Engineer: An arginine stands out among the strand residues at this site on the target, a bacterial Ig domain-containing protein from Pseudomonas lalkuanensis. The binder is a nanobody, numbered sequentially rather than by an antibody scheme.

Target: MRTTGALGGLLTGIVGILVPSARRYDWGISGTTSRPAGNSIRVEVTSSAGVTPLGTATPAANGTWRVTVSNSSIAPSSNPGATARSAFGTVRTSPVVAQ

Starting nanobody: QVQLQESGGGLVQAGGSLRLSCAASGNVSSINVTGWYRQAPGKERELVASIFRSGMRFYADSVKGRFTISRDNAKNTVYLQMNSLKPEDTAVYYCAAILRRSGVIDIDDPGDWDYWGQGTQVTVSS

This is the structural model for those sequences.
């Protein structure tokens, strides 16, 4: 279900440990938007270094969007979260689940 | 060089199940993401499921709850368990891989995938 306000209420964040000894990680942050046309979704995560930019996504026509990052040195904080910001000013924050 | 070989496709009645296998060979340690795409006649390829080396998984909304991706690292094989199959799941299913690289990747862009198998046909009859 989407809310009126450009970003839907669903924001799914996943982080996976890629190489245990090297602290390399895969990140996946996804969600929906009611305003896909002309939009860009900027995503930040809470890492061990603080609030850290992760990437941007262009929503698909159906309103879904995803930022996936492979083999990242961005290490999650002890209680990681993700914040998504649309080009239209909407902000959503959600916890990130370790996989 | 990486080679991917799909198997397990076939004809099944609606509601049935199939398990696809994607066996990887060659420089398999270089693979970071393995995924399944499908292409129905007259349609573009679409991502069905993916699994990262870290274990992170993604599914298309149309298959969530019905399909499960998994990996057996000892056999260098990724599986797609397909349950509750529908006629609209009929397609050629392709295994694909993204090599290890750092940074943002677009798993929904077929152009971001480095290697592809030759595909296996899945046909779901009503």
């Amino acid at each position: 279900m989407r809310t009126t306000g450009a970003l839907g209420g669903l924001l799914t964040g996943i982080v996976g440990i890629l190489v245990p000894s090297a602290r390399r990680y895969d990140w996946g942050i996804s969600g929906t938007t009611s305003r896909p046309a002309g939009n860009s979704i900027r995503v930040e995560v809470t890492s061990s270094a603080g609030v850290t930019p992760l990437g941007t996504a262009t929503p698909a026509a159906n309103g879904t969007w995803r930022v996936t990052v492979s083999n990242s040195s961005i290490a999650p904080s002890s209680n990681p979260g993700a914040t998504a910001r649309s080009a239209f000013g909407t902000v959503r924050t959600s916890p990130v689940v370790a996989q | 060089q990486v080679q991917l070989q799909e198997s397990g496709g076939g004809l099944v009645q609606a509601g049935g199940s199939l398990r696809l296998s994607c066996a990887a060979s060659g420089n398999v340690s270089s693979i970071n993401v393995t995924g399944w795409y499908r292409q129905a006649p007259g349609k573009e390829r679409e991502l069905v499921a993916s699994i990262f080396r870290s274990g992170m998984r993604f599914y298309a909304d149309s298959v969530k709850g019905r399909f499960t991706i998994s990996r057996d690292n000892a056999k260098n094989t990724v599986y797609l368990q397909m349950n509750s199959l529908k006629p609209e799941d009929t397609a050629v299913y392709y295994c694909a891989a993204i090599l290890r690289r750092s940074g943002v990747i677009d798993i929904d862009d077929p152009g971001d995938w480095d290697y592809w198998g030759q595909g296996t046909q899945v046909t779901v009859s009503s």

How does it meet that arginine?

Analyst: The target's R66 forms a salt bridge with the binder's CDR3. That loop also runs along target T68, S70 and N71, while CDR2 covers the area around target D26. All structures and binding outcomes here are computed predictions, not measurements. Each candidate is compared with the reference, the best design so far.

Engineer: Binder G55, in CDR2, grazes target Q99. Verdict on G55->I?

Analyst: Strongly detrimental, by prediction. The candidate has no reliable placement on the target. Losing so faint a contact hardly explains that; perhaps the loop accommodates a β-branched side chain poorly.

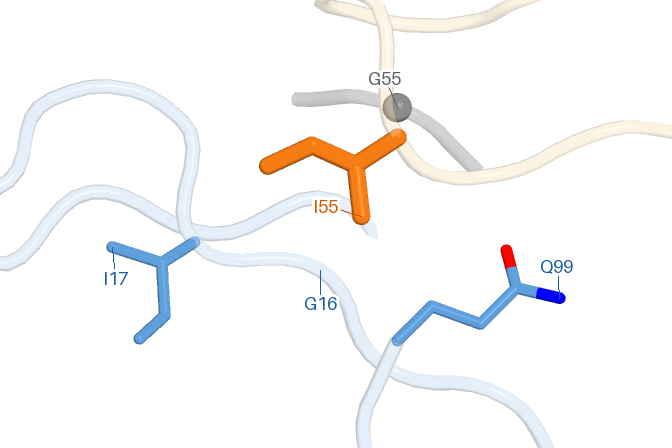
G55->I overlaid on the reference pose near target G16, I17 and Q99, with the old side chain gray, the new one orange and target residues blue. Only one of the repeated predictions is pictured each time, with dashes for its possible hydrogen bonds; the text goes by what most predictions agree on, which may be fewer bonds.

Engineer: In CDR3, S102 hydrogen-bonds to target N71, including its backbone. Is the S102->R candidate predicted to bind more strongly?

Analyst: No, far more weakly, and its position becomes uncertain. Arginine is probably too long for serine's close-range bonding, and its charge may sit badly near target R24.

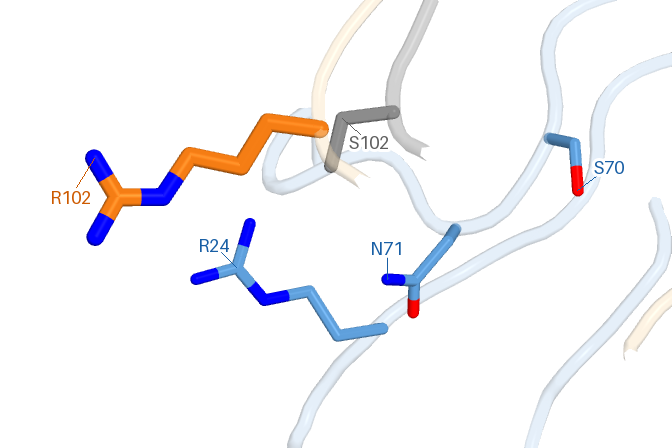
S102->R with target R24, S70 and N71.

Engineer: Next door, G103 makes a backbone-to-backbone hydrogen bond with target S70. Does G103->H bind less well than the reference?

Analyst: Yes, much less well in the prediction, with no dependable pose. Where backbones approach this closely, a ring may not fit, or the loop may need a conformation that favors glycine.

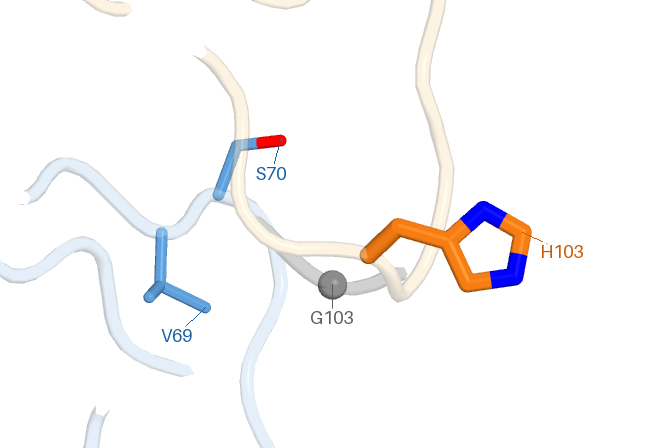
G103->H with target V69 and S70.

Engineer: Suppose S102->T replaces the serine that bonds to target N71. Would the nanobody become a poorer binder?

Analyst: No, it is predicted to be about as good. Threonine bonds to N71 in the same way, presumably because it keeps the hydroxyl at the same reach. The reference stays.

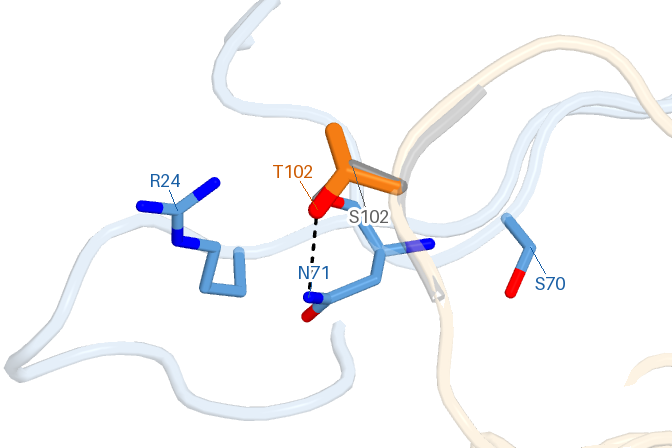
S102->T with target R24, S70 and N71.

Engineer: Back to binder G55 and its faint contact with target Q99. Briefly, what is the expected effect of G55->K?

Analyst: Essentially none. Lysine also just brushes Q99, so glycine is not required here. A flexible chain, unbranched near the backbone, may find room that isoleucine cannot.

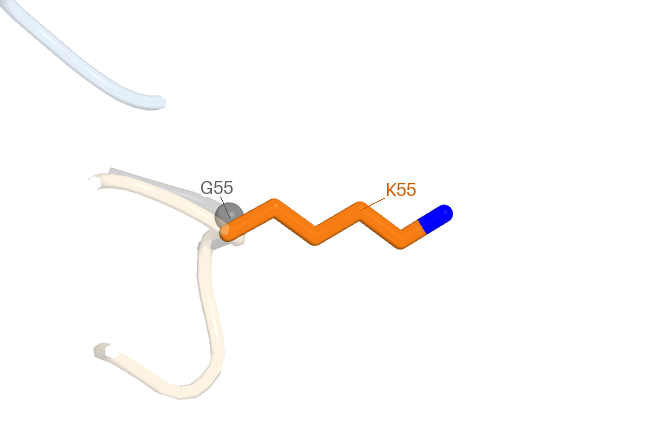
G55->K, with no target residue near enough to be drawn.

Engineer: D108 is the CDR3 residue that forms the salt bridge with target R66. Verdict on D108->Y?

Analyst: Predicted to be very detrimental. No convincing complex emerges. Tyrosine is bulky and neutral, and the likely cost is the lost charge pairing with the arginine.

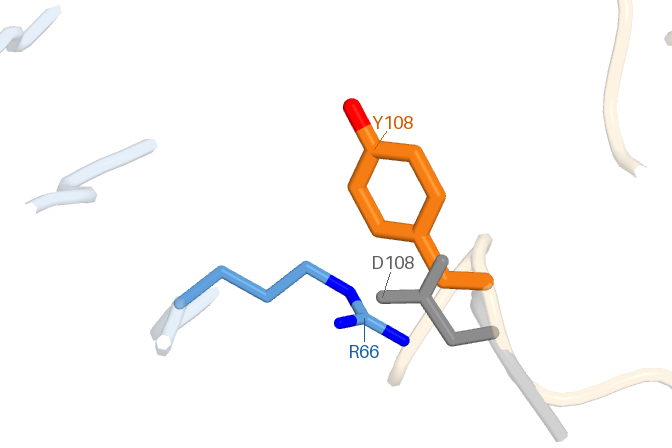
D108->Y with target R66.

Engineer: I105, also in CDR3, rests against target T68 and S70, and its backbone hydrogen-bonds to T68. Is I105->R predicted to bind more strongly?

Analyst: No, far more weakly, without a settled pose. Isoleucine favors an extended backbone and offers a compact nonpolar surface. Arginine probably disturbs both the packing and the backbone pairing beside it.

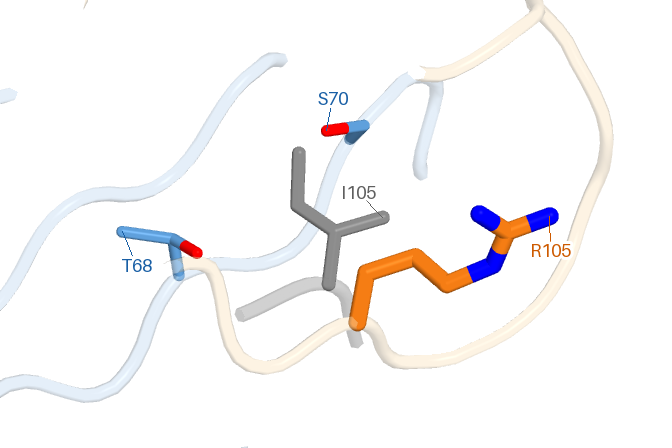
I105->R with target T68 and S70.

Engineer: Take D108 again, the partner of target R66. Does D108->L bind less well than the reference?

Analyst: Yes, the prediction is much worse, and the docking is unreliable. Leucine is nearer aspartate's size yet fares as poorly as tyrosine, which points to the missing carboxylate more than to bulk.

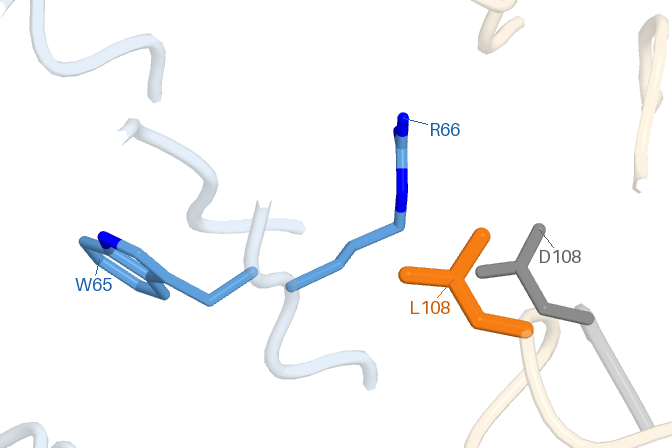
D108->L with target W65 and R66.

Engineer: In CDR2, F58 lies against target R66 and T68. Suppose F58->W is present. Is this a poorer binder?

Analyst: Yes, it is predicted to be poorer. Tryptophan keeps those contacts and spreads onto target G28, I29 and S30. The wider footprint brings no benefit, possibly because the larger ring keeps neighboring residues from seating well.

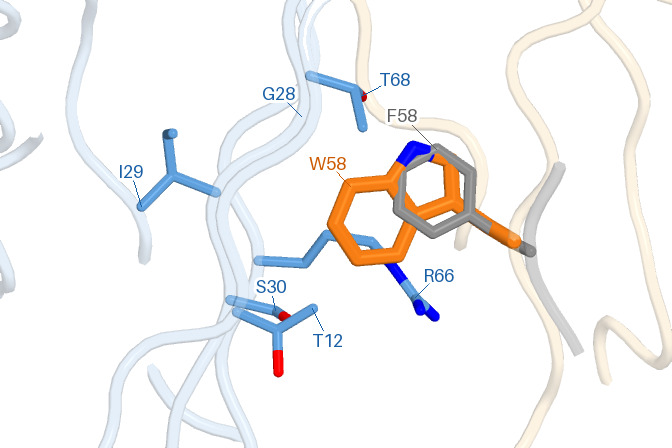
F58->W with target T12, G28, I29, S30, R66 and T68.

Engineer: Its neighbor R57 only skims target Q99. What effect is expected from R57->E?

Analyst: No real change in predicted binding. Glutamate lightly touches target I14 instead. Since reversing the charge matters so little, this side chain probably lies at the margin of the interface.

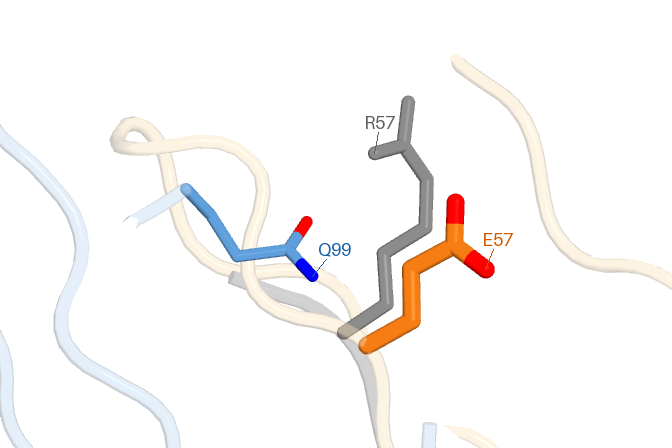
R57->E with target Q99.

Engineer: I107, in CDR3, leans on target R66. Verdict on I107->K?

Analyst: Heavily detrimental in the prediction, leaving no trustworthy pose. Lysine trades a nonpolar contact for a positive charge beside the arginine, so repulsion is a plausible cause.

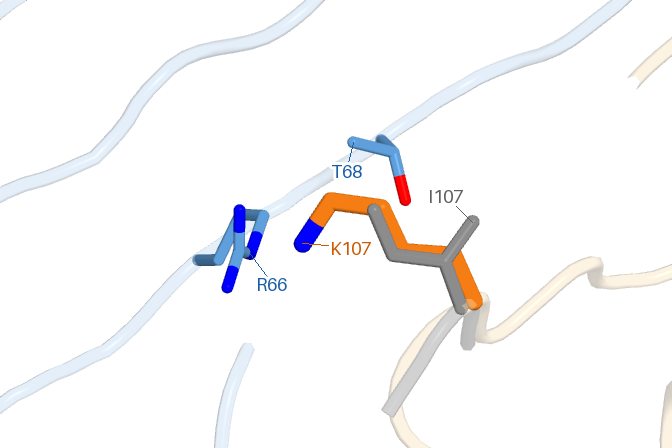
I107->K overlaid on the reference pose, with target R66 and T68.

Engineer: R53, in CDR2, sits against target L18. Is R53->K predicted to bind more strongly?

Analyst: No, it appears comparable. Lysine keeps the L18 contact. Both residues have a long hydrocarbon stem, which is probably what suits the leucine.

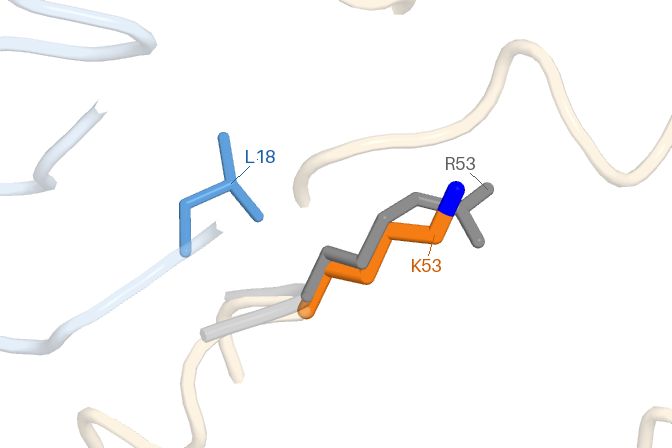
R53->K with target L18.

Engineer: Returning to S102 and its hydrogen bonds with target N71, does S102->F bind less well than the reference?

Analyst: Yes, far less well by prediction, and it cannot be placed with confidence. Phenylalanine's side chain offers no hydrogen bond. Taken with arginine and threonine, it suggests a spot for something small and polar. The starting design is still the reference.

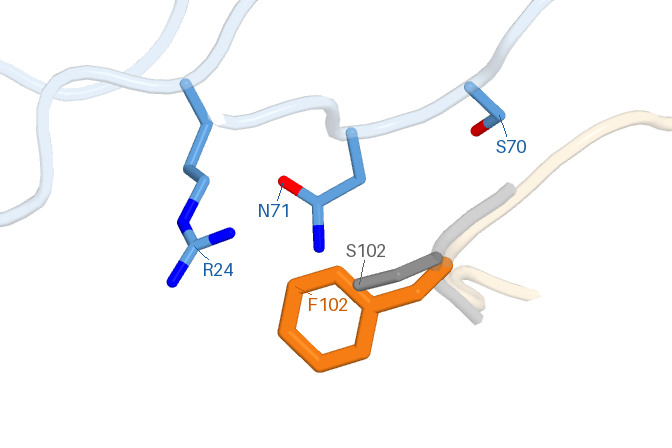
S102->F with target R24, S70 and N71.

Engineer: N32, in CDR1, contacts target L18 and hydrogen-bonds to target D26 and S70. Suppose we have N32->G. Would binding be poorer?

Analyst: No, it is predicted to be better, and this candidate becomes the reference. Glycine makes no lasting target contact itself. However, binder S54 gains a backbone hydrogen bond to target D26, and binder S102 now nestles against target N71. Removing the asparagine may let the other loops settle closer, outweighing the bonds it gives up.

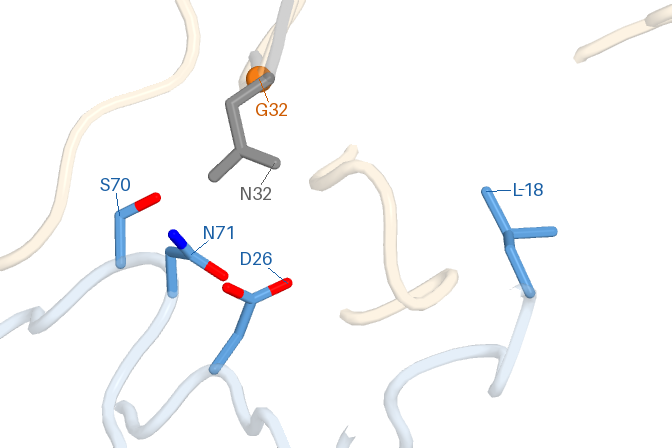
N32->G with target L18, D26, S70 and N71.

Engineer: In this reference, binder F58 touches target G28, R66 and T68. In short, what is the expected effect of F58->V?

Analyst: It is expected to enhance binding, so it joins N32->G in the reference. Valine retains only the R66 contact, while binder S54 gains one with target I17. Tryptophan's result on the earlier background fits the same inference: less bulk here may help CDR2 seat against the target.

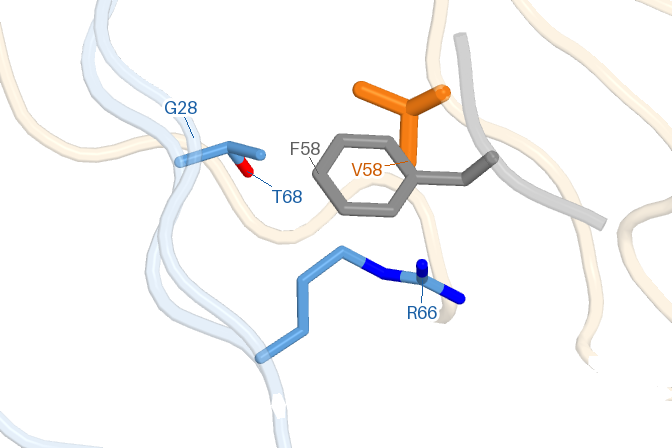
F58->V with target G28, R66 and T68.

Engineer: Binder S102 now both hydrogen-bonds to target N71 and rests against it. Verdict on S102->D?

Analyst: Predicted neutral, so the reference stands. Aspartate still touches and bonds to N71 and adds a salt bridge with target R24, but loses the bond to N71's backbone. The gain and loss may roughly cancel.

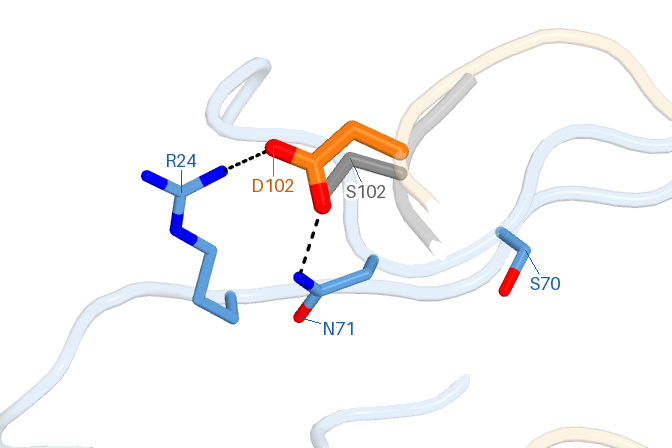
S102->D with target R24, S70 and N71.

Engineer: V104, in CDR3, has only glancing contact with target L54, T68 and V69. Is V104->L predicted to bind more strongly?

Analyst: No, about equally. Leucine brushes the target's G55, T56, V67, T68 and V69, all lightly. The extra carbon seems to find no snug pocket, and valine stays.

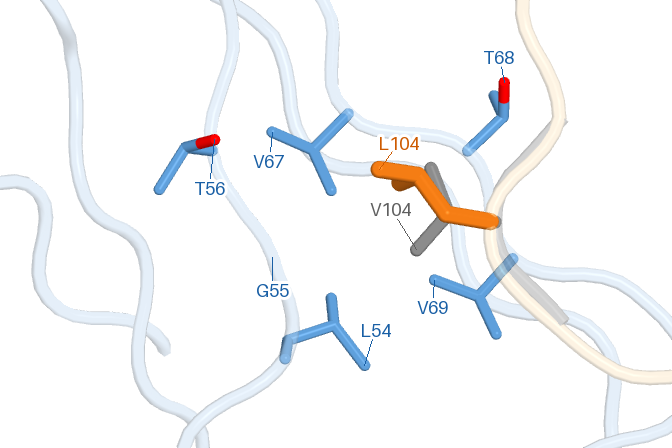
V104->L with target L54, G55, T56, V67, T68 and V69.

Engineer: Consider S102->N, replacing the serine that rests on target N71 and bonds to it, backbone included. Does it bind less well than the reference?

Analyst: No, just as well by prediction, and the reference is unchanged. Asparagine keeps hydrogen bonding to N71, though the backbone bond and close packing go. As with threonine and aspartate, a short polar side chain that reaches N71 seems sufficient.

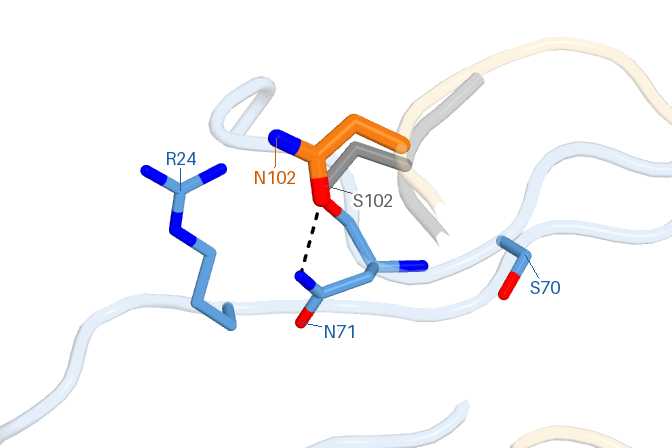
S102->N with target R24, S70 and N71.

Engineer: Which design is best overall?

Analyst: The one carrying N32->G and F58->V. It is predicted to bind far better than the starting nanobody, with a confidently modelled interface.

Final nanobody: QVQLQESGGGLVQAGGSLRLSCAASGNVSSIGVTGWYRQAPGKERELVASIFRSGMRVYADSVKGRFTISRDNAKNTVYLQMNSLKPEDTAVYYCAAILRRSGVIDIDDPGDWDYWGQGTQVTVSS

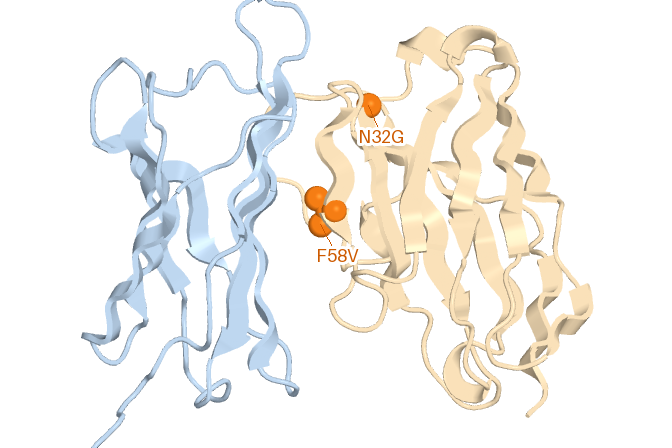
The whole final complex, with the target pale blue, the binder pale orange and the side chains that differ from the start as orange spheres.

Engineer: So what does this target want from a binder?

Analyst: The predictions favor a CDR3 that pairs its backbone with target T68 and S70, with glycine at binder position 103 and compact, nonpolar isoleucine at 105. Target R66 is best met by the carboxylate of binder D108, with nonpolar I107 alongside. Binder position 102 needs a short polar side chain for target N71, and serine, threonine, aspartate and asparagine all serve.

In CDR2, binder S54 hydrogen-bonds to target D26, F52 covers target D26 and T68, and M56 lies across target I14, D26, W27 and G28. Those residues are never mutated here, so their preferences are untested. At binder positions 32 and 58, the predictions favor smaller residues, glycine and valine, even at the cost of direct contacts. Positions 53, 57 and 104 tolerate the replacements tried, and 55 accepts lysine.

On the binder, they argue against large side chains at 102 and 103, positive charge at 105 or 107, losing the acid at 108, isoleucine at 55 and tryptophan at 58.